Q: What is the target?

A: A DUF2384 domain-containing protein from Erythrobacteraceae, or possibly one domain of it.

Q: And the site? The design is a 90-residue minibinder.

Target: MKFRRSHTEKLAPDSARRQGNITRLALTLLGRETAIDFLNSENASLGARPLDLAIASEDGCASVEAELGRMTCRQPGAR

Starting binder: HISPKKLKLMVIQNLVYARYGFKEEAEEKAKKASKKAAKKIEKYAKEFQKAAKKLQKRLDKENDLDKLFDILVETADVNEKFFDKLEKVQ

Predicted complex (target, then binder):
Amino acid sequence: MKFRRSHTEKLAPDSARRQGNITRLALTLLGRETAIDFLNSENASLGARPLDLAIASEDGCASVEAELGRMTCRQPGAR
Amino acid sequence: HISPKKLKLMVIQNLVYARYGFKEEAEEKAKKASKKAAKKIEKYAKEFQKAAKKLQKRLDKENDLDKLFDILVETADVNEKFFDKLEKVQ
């Protein structure tokens, strides 16, 4: 898929970079087993598998990062 | 309980997206490239294919979870290296 990026270009990674980045982040924040389970399991708050969201778009990846922040920052939120 | 199969699928998915993305970007860049730059792009494509095949072979034989996690991270690093190389071709 090709899009015009002449005035909206950001240095966001492509799908492979996003997958690598989110995987490293999840490993760091959750530990090995929990990270893999999180990335590969349908997440109710996100409405999809986190790995799929990160691969699909920058916005999806940002949503996964935000969810990781909520999981690791502690306060029981609006669960 | 994570299984080696789940980790292997993550690595395979990463390699599939990376190889496809690299090919697409390399083809676009080569269309506008000088003869010299196009040869460099072709060289990097061959090197990336080799590196990806080596990672796949290691992956196929590996069943130790710690080593599979290492391969997962290394795959991301290799992909990043080659995307950076391609980006810098002038």

A: The site is mostly helical, mixing nonpolar residues such as the target's Leu27 and Ile36 with its charged Arg17, Arg24 and Arg32. The binder meets it mainly through helices 1 and 3. Every structure and outcome here is a computed prediction, and none is an experimental measurement.

Q: Each step substitutes residues in the baseline, the best binder so far. Is the starting binder improved by Lys6Arg/Asp77Glu?

A: It appears not; predicted binding worsens. The binder's Lys6 rests against the target's Ile36 and Asn40, and its Asp77 forms a salt bridge with the target's Arg24. The longer replacements keep their charges but only graze those partners. Either could be responsible.

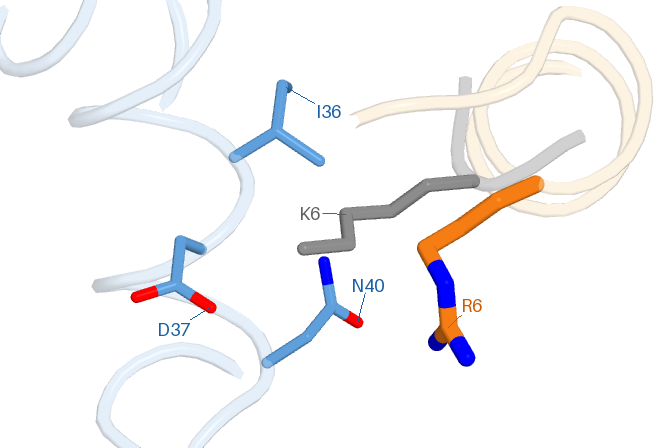
Lys6Arg beside the target's Ile36, Asp37 and Asn40, with the old side chain gray, the new one orange and target residues blue, as in all close-ups. Each close-up shows one of several predicted models, with close polar atoms joined by dashes; the text follows the consensus of the predictions, so the two can differ.

Q: Does Glu87Asp make the binder less effective?

A: Yes, less effective in the prediction. Asp87 forms a salt bridge with the target's Arg17, which Glu87 only brushes. But the binder shifts, and despite other new contacts, it loses those with the target's Glu33 and Ile55 and a hydrogen bond to Gln19. The gains apparently don't cover the losses.

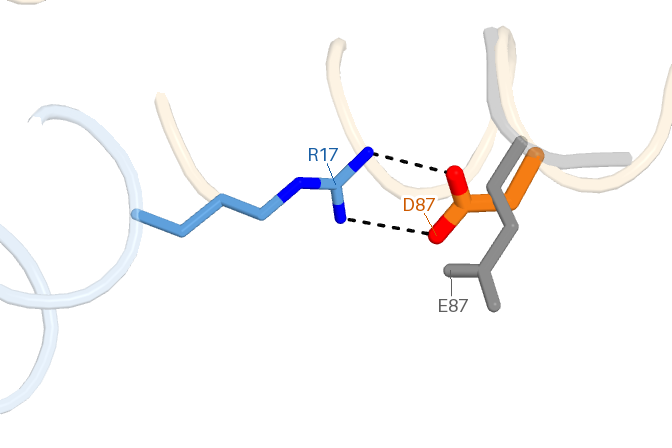
Glu87Asp near the target's Arg17, with the old binder laid onto the new pose.

Q: Does Leu7Phe weaken or strengthen binding?

A: It weakens predicted binding. Leu7 in helix 1 touches the target's Ile36, and the ring reaches Asn40 too. Meanwhile the binder's Lys6 loses Asn40, and its Met10 loses a backbone hydrogen bond to the target's Gln19. The extra bulk may disturb its neighbours.

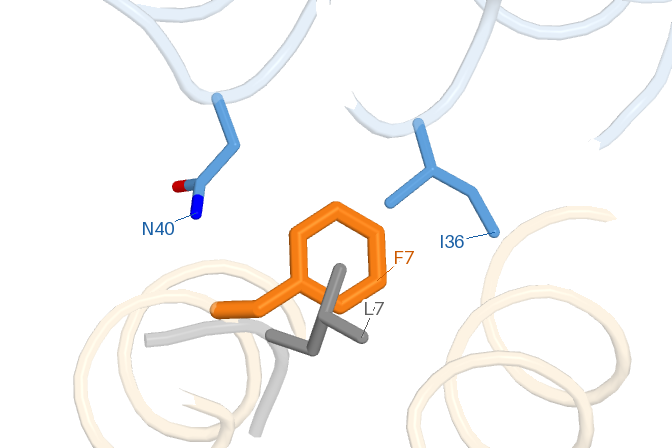
Leu7Phe by the target's Ile36 and Asn40, with the old binder laid onto the new pose.

Q: Rate Phe69Asp: helps, hurts or neutral?

A: It hurts badly, with no reliable complex predicted. Phe69 in helix 3 lies against the target's Leu27, Arg32 and Ile36. A short, charged side chain probably cannot cover that largely nonpolar patch, even with an arginine nearby.

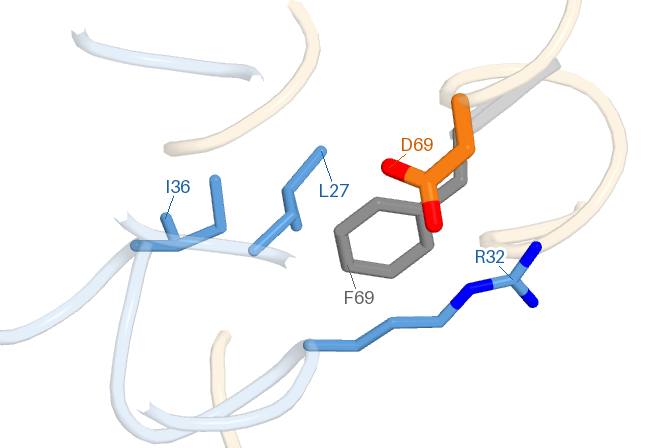
Phe69Asp laid onto the earlier pose, with the target's Leu27, Arg32 and Ile36.

Q: Is the binder improved by Ile2Tyr/Phe83His?

A: It appears not; predicted binding is far worse, and the binder's placement becomes uncertain. Ile2, in a loop, sits against the target's Glu33 and Ile36, while Phe83 skims its Ala16 and Arg17. Both replacements are more polar, but their effects cannot be separated.

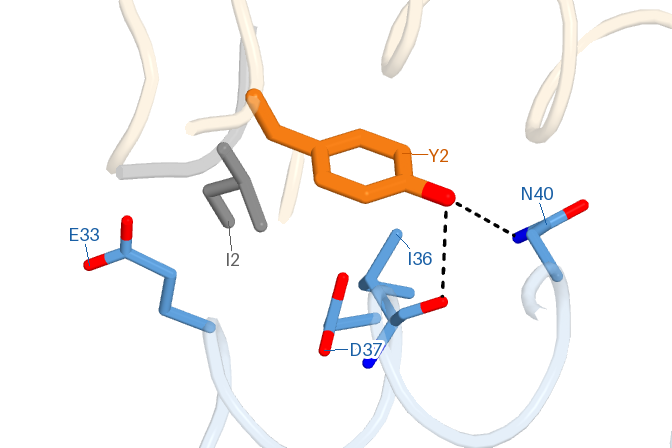
Ile2Tyr with the target's Glu33, Ile36, Asp37 and Asn40.

Q: Does Glu24Lys/Glu80Met make it less effective?

A: Yes, far less in the prediction, which yields no dependable pose. The binder's Glu24 has no lasting contact, but its Glu80 pairs with the target's Arg17. Removing two acids and adding a lysine plausibly suits this arginine-rich surface poorly, though neither substitution is isolated.

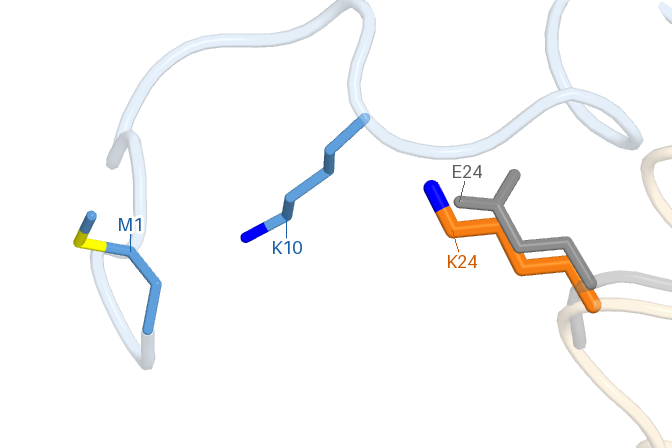
Glu24Lys with the target's Met1 and Lys10.

Q: Does Phe69Trp weaken or strengthen binding?

A: It greatly weakens predicted binding, again leaving no trustworthy pose. Tryptophan is aromatic too, but may be too large for phenylalanine's place against the target's Leu27, Arg32 and Ile36. Together with the aspartate result, this suggests that shape matters as well as nonpolar character.

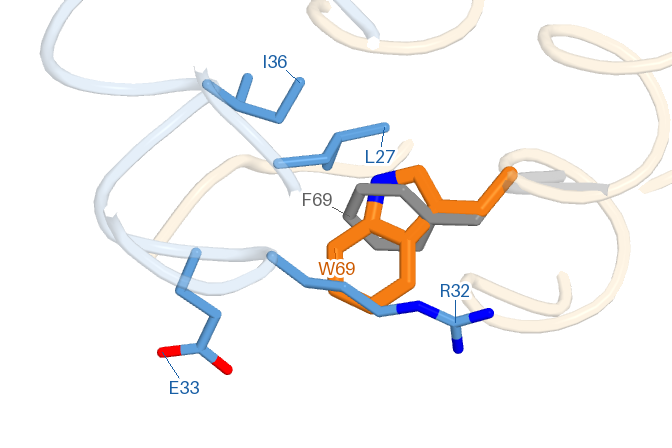
Phe69Trp laid onto the earlier pose, with the target's Leu27, Arg32, Glu33 and Ile36.

Q: How does Ala76Leu rate?

A: It helps predicted binding and becomes the baseline. Ala76 in helix 3 hardly reaches the target's Gly20 and Arg24. Leucine nestles against Thr23 and Arg24, with a backbone hydrogen bond to the latter, and likely fills spare room. The binder's Glu80 now pairs with that arginine, while its Met10 gains the target's Thr23 but loses Gln19 and Leu51.

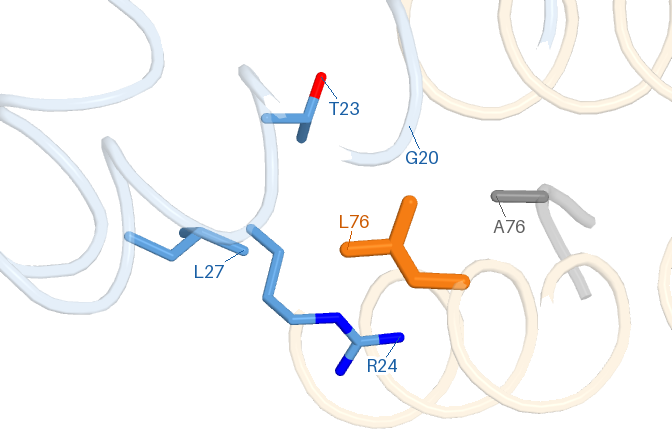
Ala76Leu among the target's Gly20, Thr23, Arg24 and Leu27.

Q: Is that baseline improved by Met10Phe?

A: It appears so: predicted binding strengthens, and Phe10 joins Leu76 in the baseline. Met10 in helix 1 touches the target's Thr23 and Ile36. The ring keeps both and adds Leu39 and Asn40, so a broad, rigid side chain seems to fill this hollow better.

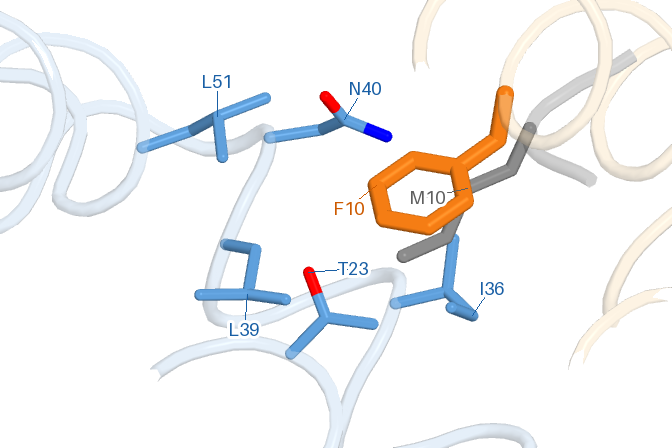
Met10Phe among the target's Thr23, Ile36, Leu39, Asn40 and Leu51.

Q: Does Glu80Ser make the binder less effective?

A: Yes, predicted binding falls sharply. Glu80 forms a salt bridge with the target's Arg24, which the short, neutral serine scarcely reaches. The binder's Phe83 also leaves the target's Ala16. Charge and reach probably both count here.

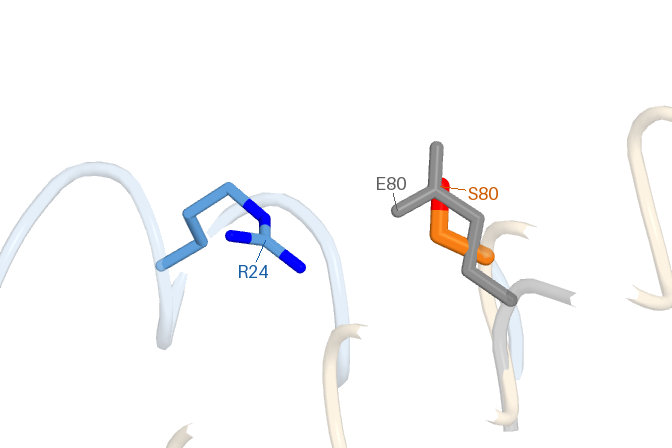
Glu80Ser with the target's Arg24.

Q: Does Glu24Ser weaken or strengthen binding?

A: Neither; predicted binding is about steady, and the baseline keeps Glu24. Serine gives up a contact with the target's Pro13. The target's Arg17 trades a salt bridge with the binder's Glu25 for bridges with Asp84 and Glu87, which may balance out.

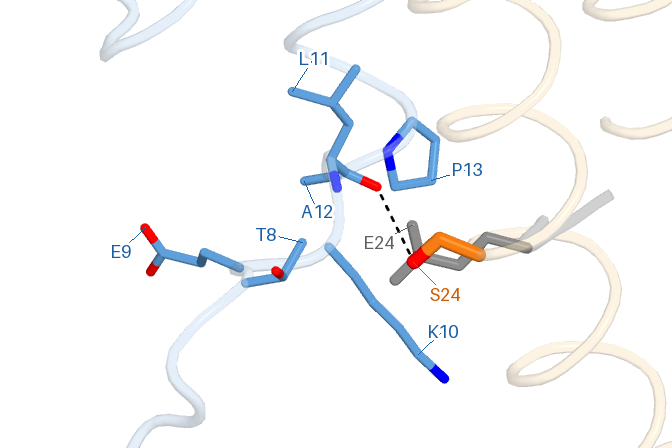
Glu24Ser beside the target's Thr8 through Pro13.

Q: Rate Leu72Met: helps, hurts or neutral?

A: It hurts in the prediction. Methionine keeps leucine's contact with the target's Leu27 and adds Ile36, but the binder moves. Its Tyr17 leaves the target's Ile55, and its Leu76 loses the hydrogen bond to the target's Arg24. Branched leucine may seat helix 3 better.

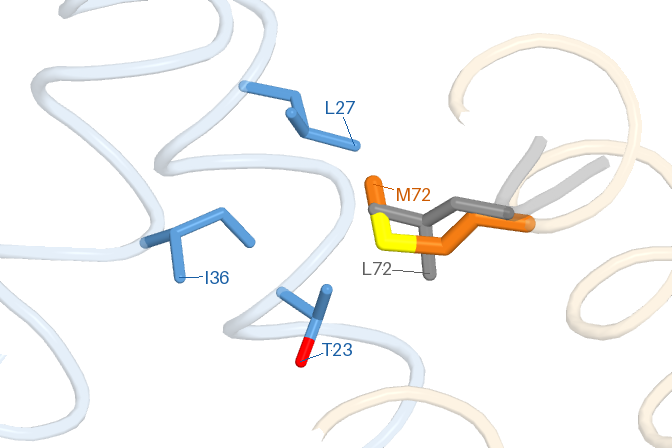
Leu72Met with the target's Thr23, Leu27 and Ile36.

Q: Is the binder improved by Glu87Lys?

A: It appears not; predicted binding worsens. Glu87 lightly touches the target's Arg17, whereas lysine finds no stable partner. The binder shifts, gaining contacts with the target's Lys10 but losing Ile55 and a salt bridge to Arg17. Repulsion is plausible, but aspartate also moves the pose, so charge cannot be the whole story.

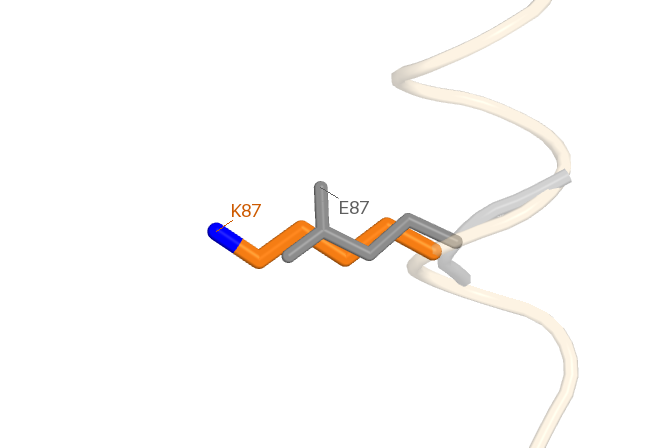
Glu87Lys with the old binder laid onto the new pose, and no target residue close enough to draw.

Q: Does Asp77Glu alone make it less effective?

A: Yes, less effective by prediction. The salt bridge from Asp77 to the target's Arg24 disappears, as does Leu76's hydrogen bond to that residue. Both steps with glutamate here lose the bridge, suggesting that one extra methylene misplaces the charge.

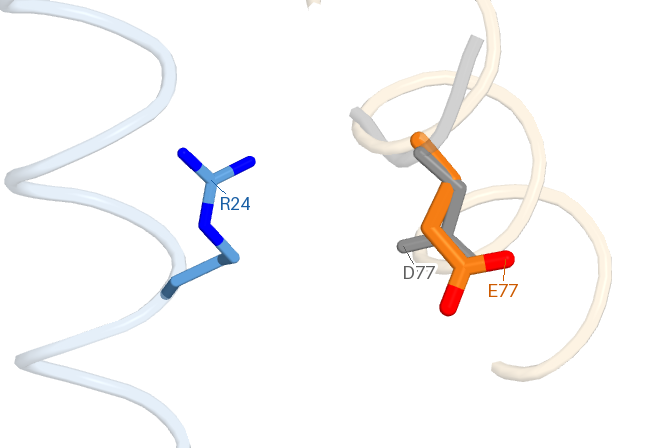
Asp77Glu with the target's Arg24.

Q: Does Phe10Leu weaken or strengthen binding?

A: It weakens predicted binding greatly. Phe10 presses against the target's Thr23, Ile36, Leu39 and Asn40, while leucine makes only glancing contacts in the same hollow. Like methionine, it is nonpolar but apparently too small to match the ring.

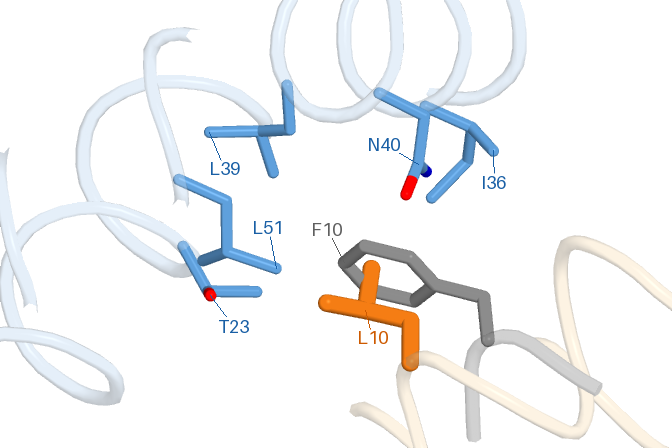
Phe10Leu among the target's Thr23, Ile36, Leu39, Asn40 and Leu51.

Q: How does Tyr20Phe/Phe69Met rate?

A: It hurts predicted binding severely. Neither ring at binder position 20 holds a consistent contact. Met69 keeps the target's Arg32 and Ile36 but loses Leu27 and Glu33. That makes it the likelier cause, in line with the other substitutions there, though Tyr20Phe may contribute.

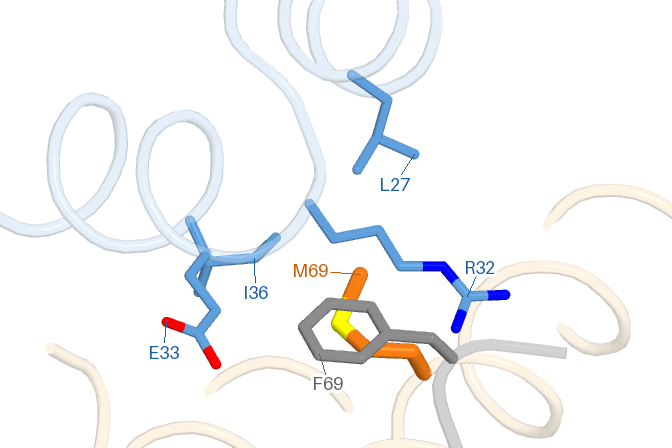
Phe69Met with the target's Leu27, Arg32, Glu33 and Ile36.

Q: Is the binder improved by Leu76Glu?

A: It appears not; predicted binding is much worse. Glutamate keeps the contact with the target's Thr23 and the backbone hydrogen bond to Arg24, but stops packing against that arginine and forms no salt bridge. The position seems to need nonpolar bulk, which alanine also lacks.

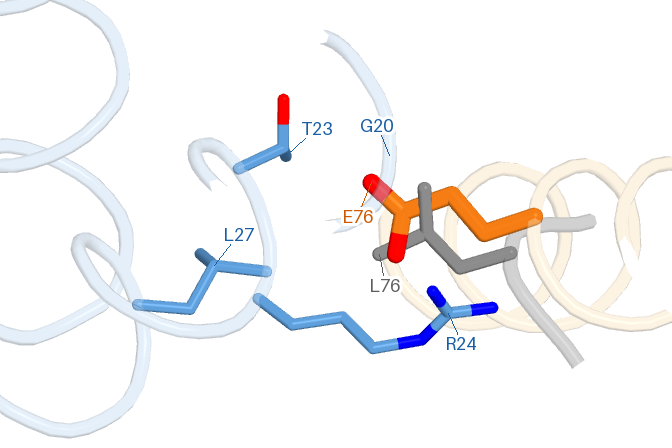
Leu76Glu among the target's Gly20, Thr23, Arg24 and Leu27.

Q: Does Tyr17His/Glu25Leu make it less effective?

A: No, it is predicted to be more effective, and both enter the baseline. The binder's Tyr17 leans on the target's Gln19 and Ile55. Histidine keeps Ile55, adds Ser15 and Ala16, and hydrogen bonds to Ser15 and Gln19. Leu25 retains glutamate's contact with the target's Pro13 but drops its salt bridge to Arg17, which pairs with the binder's Asp84 instead. A compact polar ring and a nonpolar partner for proline both make sense, but neither can take the credit alone.

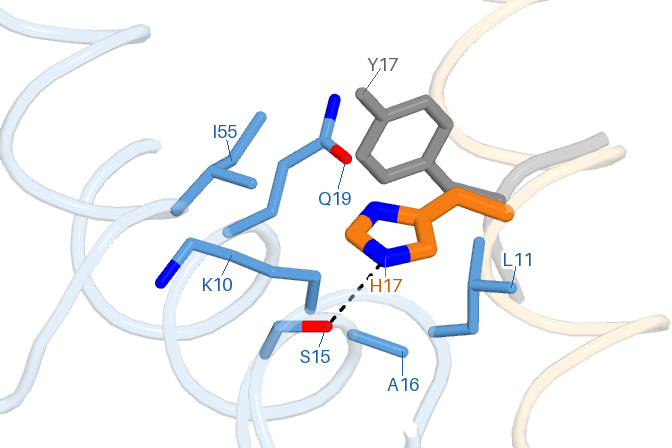
Tyr17His with the target's Lys10, Leu11, Ser15, Ala16, Gln19 and Ile55.

Q: Which design is best overall?

A: The one carrying Met10Phe/Tyr17His/Glu25Leu/Ala76Leu. Its predicted binding is far better than the starting binder's, and its interface is modelled with confidence.

Final binder: HISPKKLKLFVIQNLVHARYGFKELAEEKAKKASKKAAKKIEKYAKEFQKAAKKLQKRLDKENDLDKLFDILVETLDVNEKFFDKLEKVQ

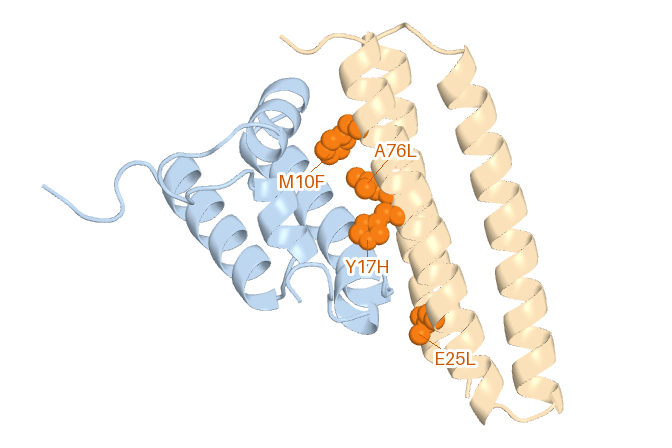
The whole final complex, with the target pale blue, the binder pale orange and side chains that differ from the start as orange spheres.

Q: What does this target want from a binder?

A: The predictions favor closely fitted nonpolar side chains at the centre: the binder's Phe10 in the hollow by the target's Thr23, Ile36 and Leu39, Phe69 against Arg32 and Ile36, Leu72 against Leu27, and Leu76 against Gly20, Thr23 and Arg24. Toward one end, they favor His17 and Leu25 as a pair, facing the target's Ser15, Gln19 and Pro13.

They also favor acids of the right length opposite the target's arginines, especially the binder's Asp77 and Glu80 at Arg24. Its Asp84 and Glu87 meet Arg17, and its Asp66 meets Arg32, though Asp66 and Asp84 are never varied.

They argue against shrinking Phe10, replacing Phe69, putting a charge at 76, lengthening Asp77 or removing the acid at 80. Even an added contact, as at binder positions 7, 72 and 87, can come with weaker predicted binding when others are lost.